Side-chain swaps in a nanobody against a ketosteroid isomerase-like protein

The target was a ketosteroid isomerase-like protein from Alphaproteobacteria, possibly one domain of a longer chain. The site lay mainly on its N-terminal helices and neighbouring strands, a surface mixing charged and nonpolar side chains. All structures and binding effects were computed, and none was measured.

Target sequence: MTGKELAEAVFGRVDAMKPEAFAELLTEDGSFTFGNFPAAVGREAAAQAVSDFFAGIDGISHDIQDVWESGDTVIVKLGVTYDRKDGQSITLPCANIWTCRDGKIADYRIYMDVNPVFA

Starting nanobody: QVQLVESGGGLVQSGDSLRLSCTASGRNLDFSLMGWYRQAPGKRRELVADILRSGSAYYADSVKGRFTISRDNTKDTVYLQMNSLKPEDTAVYYCNAFDFSDNRNYWGKGTQVTVSS

Predicted structure:
Amino acid sequence: MTGKELAEAVFGRVDAMKPEAFAELLTEDGSFTFGNFPAAVGREAAAQAVSDFFAGIDGISHDIQDVWESGDTVIVKLGVTYDRKDGQSITLPCANIWTCRDGKIADYRIYMDVNPVFA
Amino acid sequence: QVQLVESGGGLVQSGDSLRLSCTASGRNLDFSLMGWYRQAPGKRRELVADILRSGSAYYADSVKGRFTISRDNTKDTVYLQMNSLKPEDTAVYYCNAFDFSDNRNYWGKGTQVTVSS
Repeated sequence: MTGKELAEAVFGRVDAMKPEAFAELLTEDGSFTFGNFPAAVGREAAAQAVSDFFAGIDGISHDIQDVWESGDTVIVKLGVTYDRKDGQSITLPCANIWTCRDGKIADYRIYMDVNPVFA
Repeated sequence: QVQLVESGGGLVQSGDSLRLSCTASGRNLDFSLMGWYRQAPGKRRELVADILRSGSAYYADSVKGRFTISRDNTKDTVYLQMNSLKPEDTAVYYCNAFDFSDNRNYWGKGTQVTVSS
């Protein structure tokens, strides 16, 4: 599975707002880190973190702009559109950096300023 | 009103094959993701396989190499070919589809698959 195929698999499931399906793409001990927040470790914790985020929005869509691979590292440049609770939509720049193991993601990191989603 | 209808379940012996199908009915169907989940007694529902409109498929580790998912976008139908079935595959299998146009997941009522040793 290429880094682009993995990104499509990940964001297809996140955009479907399916936190458990997303978490299955992590290793069993995988970590999920959003910006400066503490890492959620393990599939259950990662699914919960994503589920909690989804409670604050009405929809999400990822536009994959570029994907780079170097060894076990995948880097994804994104535009992310959020449907806000107030009825407005906003598109923000985002990067993801993943470390992969055995075809799954062992370390999932999100780099963005998410504050405009909740302003 | 969107409805998903599964078919193809049944009772089989270890080593046998089954093919599940799920057809959606409704208006203006445009599913970005279709897939199969399963739930065994006393266990959580788990993802078995799913497939994007592009044909990009994902498989749970427990079914890799044995199961194949496919979809026919012109018929709004998803298939699960299940080969080399094991007693551990015994579950109710649920069809799932996500419609990006309304941000909603749709679920079938499920079809029983039972694999005897």

Numbering ran sequentially along each chain, without an antibody scheme. Every swap was in the nanobody, and each mutant was compared with the parent, the best design up to that point. The starting nanobody had no reliably modelled position on the target, so its contacts could not be assigned.

F98V replaced an aromatic ring in CDR3 with a small branched side chain. The mutant ranked lower and was dropped. Its placement stayed uncertain, leaving no contacts to explain the loss.

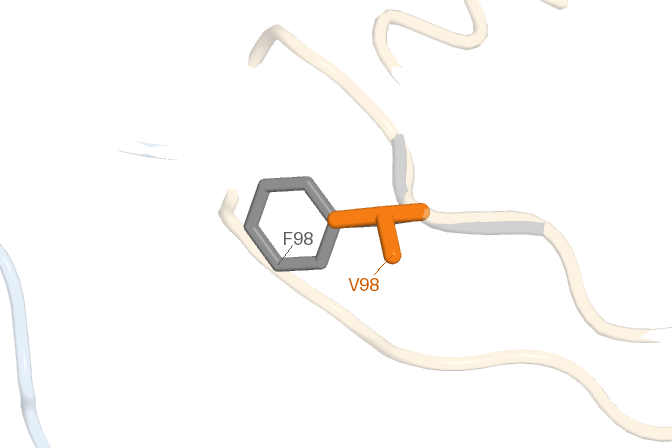
F98V, with no target residue near enough to draw; close-ups show the old side chain in gray, the new in orange and target residues in blue. Throughout, dashed lines are the polar contacts of just the one model drawn; the discussion ignores those that don't recur across predictions.

D50L exchanged a CDR2 carboxylate for a hydrocarbon of similar size. This was predicted to be damaging and was not kept. The nanobody still had no settled pose.

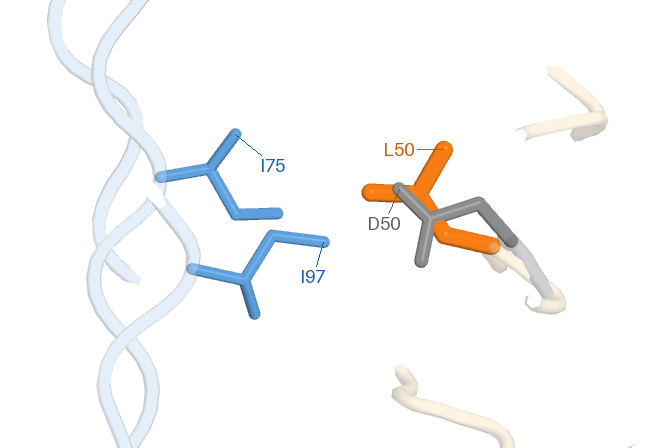
D50L with target I75 and I97.

N105V turned a polar CDR3 amide into a nonpolar side chain. The result was a predicted loss, again without a dependable interface, and N105 stayed.

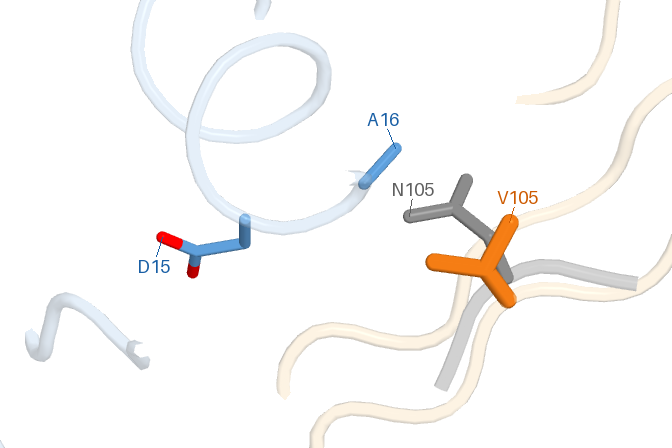
N105V with target D15 and A16.

L33G removed a CDR1 side chain and gave the backbone more freedom. The mutant was predicted to bind worse and was set aside. How it met the target remained unclear.

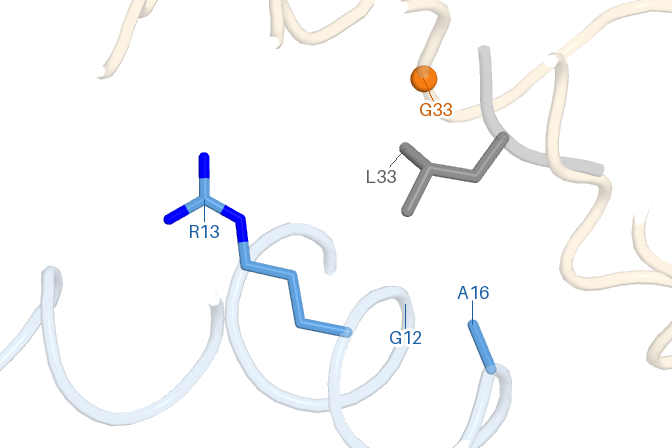
L33G with target G12, R13 and A16.

D50W put a bulky indole in place of the CDR2 aspartate. Like leucine there, it ranked lower and yielded no trustworthy pose, so D50 was retained.

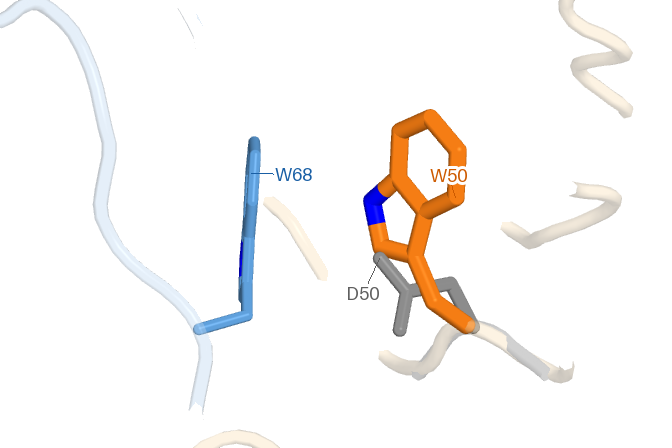
D50W with target W68.

F98M traded the CDR3 ring for a flexible hydrophobic chain. It was a predicted loss and was discarded, with the binding geometry still unresolved.

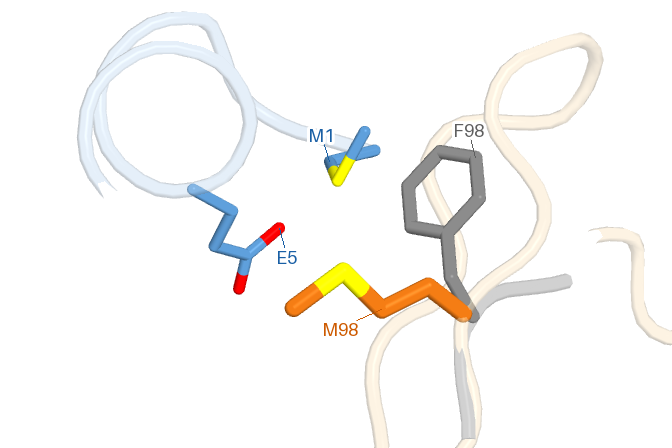
F98M with target M1 and E5.

F100K replaced another CDR3 phenylalanine with a long, positively charged side chain. The mutant ranked far higher and became the parent. A defined pose appeared, in which K100 formed a salt bridge with target D15 and hydrogen bonds to target S61 and the backbone of H62. An amine probably suited this acidic, polar patch better than a phenyl ring, which cannot make such bonds.

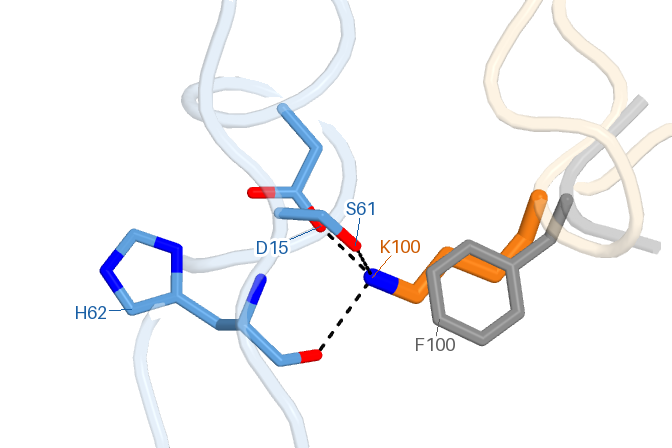
F100K with target D15, S61 and H62.

K100H put a shorter, mostly neutral imidazole in place of the lysine that reached target D15, S61 and H62. The swap was predicted to be tolerated, with about the same rank, and the parent kept K100. H100 held no steady contact, but nanobody L33 gained packing against target A16, L52 against target G12, and Y37 a hydrogen bond to target K18. These may have compensated. The lysine's salt bridge thus seemed dispensable, and some of the earlier gain may have come from simply replacing phenylalanine with something polar.

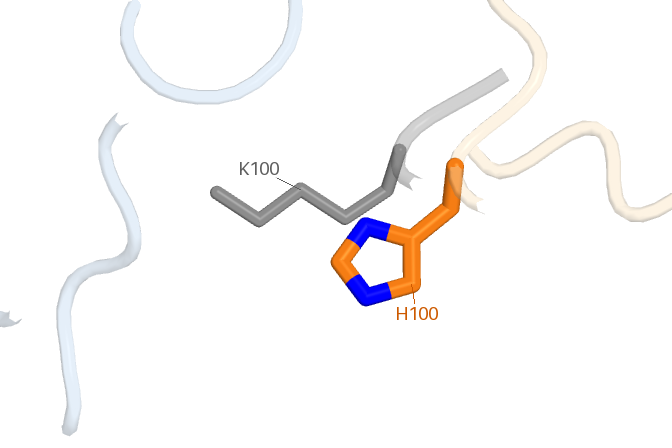
K100H, with no target residue near enough to draw.

Y58F and N103R came together. In CDR2, Y58 had rested against target E20, A21 and E24, while in CDR3, N103 had hydrogen-bonded to the backbone of target I60. The pair was predicted to be advantageous and was carried forward. F58 lay in a different patch, among target M1, A9, R13 and L25, and R103 formed a salt bridge with target D83, although K100 lost its bond to the H62 backbone. A ring without a hydroxyl plausibly suited that largely nonpolar patch, and a cation suited D83, but this mutant could not separate the two effects.

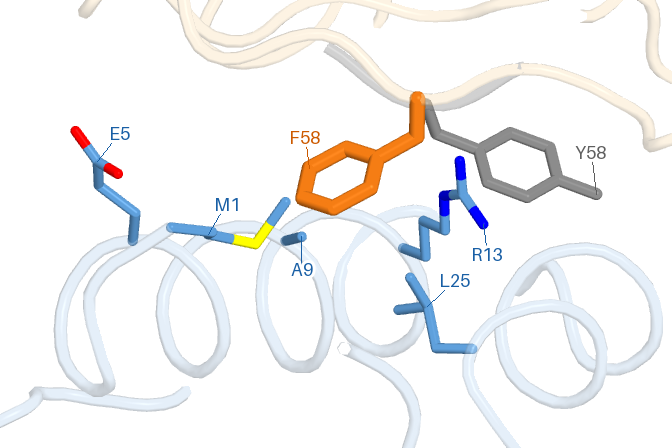
Y58F with target M1, E5, A9, R13 and L25.

S56T added a methyl group to a CDR2 serine that had no lasting target contact. The mutant was predicted to bind better and took over as parent. T56 hydrogen-bonded to target E5, while a salt bridge between framework D61 and target K104 disappeared. The branched side chain may have held its hydroxyl more firmly toward the helix.

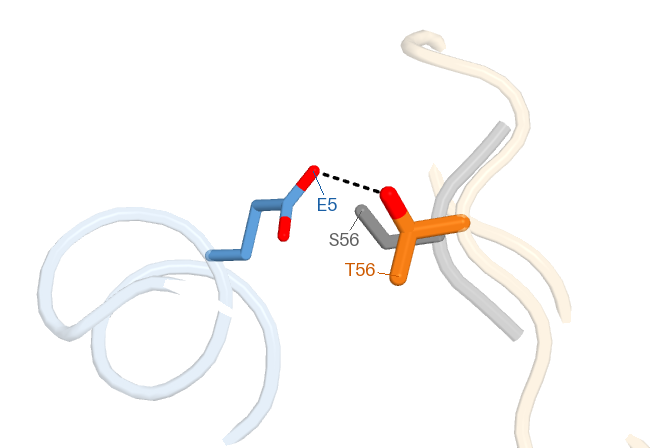
S56T with target E5.

L33I and D50Y changed both residues that met target R13: L33 had packed against it, and D50 had formed a salt bridge with it. The predicted loss was large, and neither swap was kept. The pose shifted. I33 now touched target K18, and Y50 lay against target K18, E20 and A21, hydrogen-bonding to the E20 side chain and the E20 and A21 backbone. Nanobody F58 moved from target M1 to E20, A21 and E24, while L52 left target E8 and T56 lost its bond to E5. Giving up the charge pair with R13 may have displaced CDR2, though L33I could have contributed. The new hydrogen bonds evidently did not make up the difference.

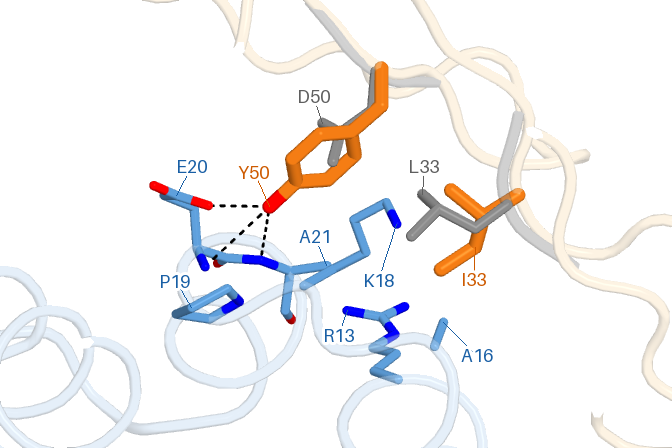
D50Y and L33I with target R13, A16, K18, P19, E20 and A21.

R104A trimmed a CDR3 arginine that made no steady contact with the target. It was a predicted gain and joined the parent. A104 made no steady contact either. Elsewhere, nanobody D61 regained its salt bridge with target K104, and T56 lost its hydrogen bond to target E5. An indirect effect on loop shape or charge was possible, but the contacts gave no clear explanation.

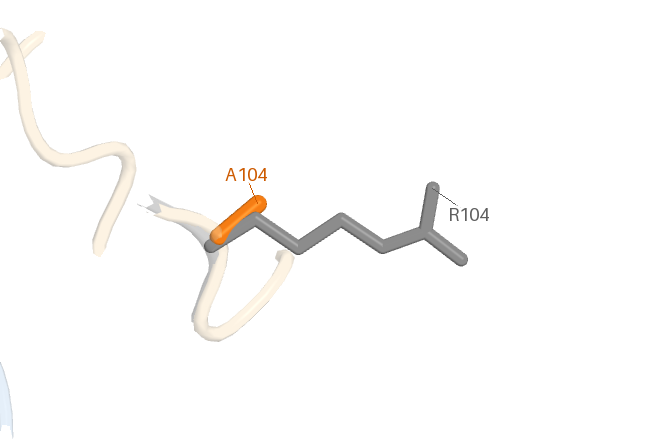
R104A, with no target residue near enough to draw.

A57G in CDR2 and D102R in CDR3 altered two residues without stable target contacts. The mutant ranked higher, and both swaps were carried forward. Neither new residue engaged the target steadily, and nanobody F58 lost contact with target L25. Glycine may have eased the CDR2 backbone, or the charge reversal may have suited the acidic surface around target D15 and D83. Neither was tested alone.

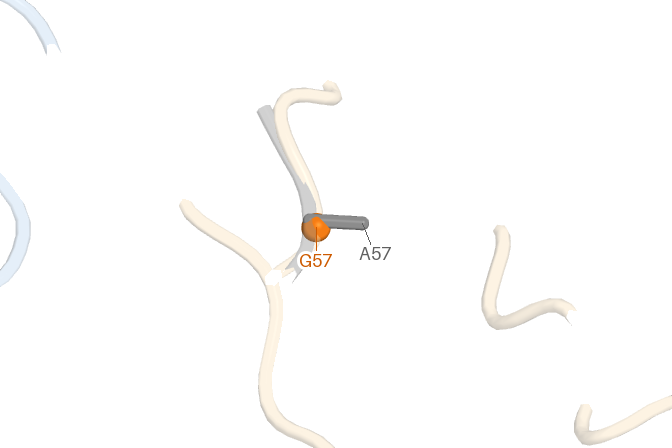
A57G, with no target residue near enough to draw.

R103K exchanged one cation for another at the salt bridge with target D83. The predicted effect was about neutral, and R103 stayed. K103 preserved the bridge and also packed against D83, suggesting that positive charge on a long side chain mattered more than the shape of its tip.

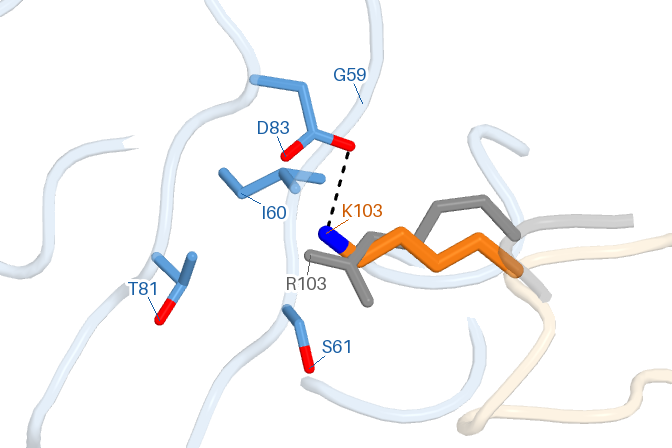
R103K with target G59, I60, S61, T81 and D83.

F98N put a small polar amide where the CDR3 ring had covered target D15 and A16. This was predicted to be damaging and was dropped. N98 only grazed target G12 and D15. The nanobody gained a salt bridge from R44 to target E20, and L52 and S54 picked up contacts with target E5, but the L33 contact with target R13, the Y37 bond to K18 and the D61 bridge to K104 were lost. Since valine and methionine had also ranked lower here, albeit in the starting design, a broad flat ring probably fitted this stretch of helix best.

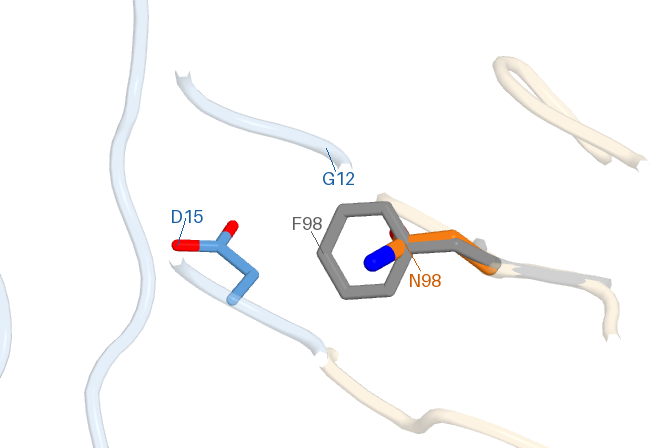
F98N with target G12 and D15.

L52M and F58W changed two CDR2 residues, of which L52 had touched target E8 and F58 had touched target M1 and A9. The mutant was predicted to bind far worse and was discarded. M52 spread across target E8, A9 and G12, and W58 across M1, A9, R13 and L25, but framework L47 lost target A21 and D61 lost target K104. The extra reach and bulk may have levered the framework away, though the loss could not be assigned to either swap alone.

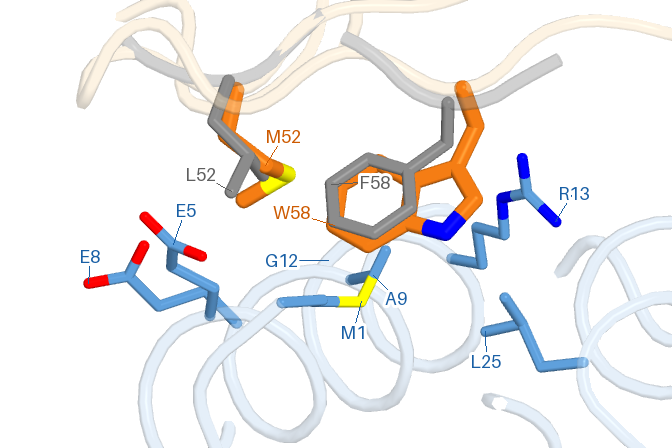
F58W and L52M with target M1, E5, E8, A9, G12, R13 and L25.

F58Y restored the hydroxyl to the ring lying against target M1 and A9. It ranked lower, so F58 remained. Y58 kept both contacts and added a hydrogen bond to the backbone of target E5. That bond perhaps failed to repay the cost of taking the hydroxyl out of water. The result suggested that Y58F had contributed to the earlier paired gain.

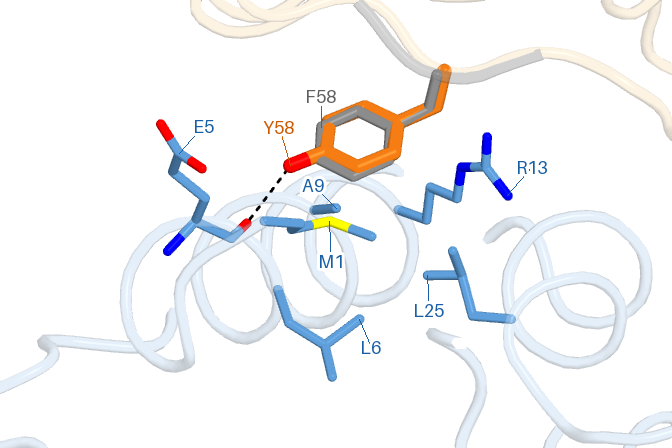
F58Y with target M1, E5, L6, A9, R13 and L25.

The best design overall was the parent reached with A57G and D102R, which also carried S56T, Y58F, F100K, N103R and R104A. It ranked far higher than the start and had a confidently predicted interface.

Final nanobody: QVQLVESGGGLVQSGDSLRLSCTASGRNLDFSLMGWYRQAPGKRRELVADILRSGTGFYADSVKGRFTISRDNTKDTVYLQMNSLKPEDTAVYYCNAFDKSRRANYWGKGTQVTVSS

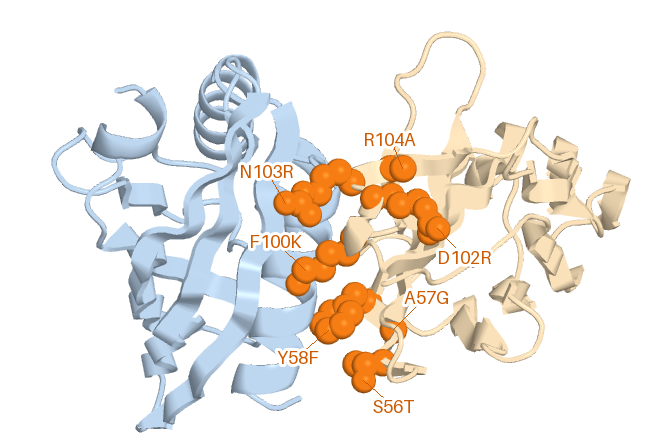
The final complex, with the target in pale blue, the nanobody in pale orange and side chains that differ from the start as orange spheres.

The predictions favored a binder that combined close packing on the target's helices with complementary charges. In CDR3, they favored an aromatic F98 over target D15 and A16, a polar residue at 100 (lysine paired with target D15, though histidine did as well), and arginine or lysine at 103 for target D83. In CDR2, they favored acidic D50 opposite target R13, a plain phenyl ring at 58 against target M1 and A9, and threonine at 56 beside target E5. Nanobody L33 on target R13 and L52 on E8 completed this packing. Further modelled support, untested by swaps, came from Y37 and N96 bonding to target K18, L47 against A21, and D61 pairing with K104. N105 bonded to the target A16 backbone, and valine had been disfavored in its place.

The predictions argued against phenylalanine at 100, nonaromatic replacements at 98, uncharged hydrophobic residues at 50, glycine at 33, a hydroxyl at 58, and methionine at 52 combined with tryptophan at 58. They rewarded some changes outside the direct contacts, at 104 and jointly at 57 and 102, whereas extra contacts alone did not reliably improve predicted binding.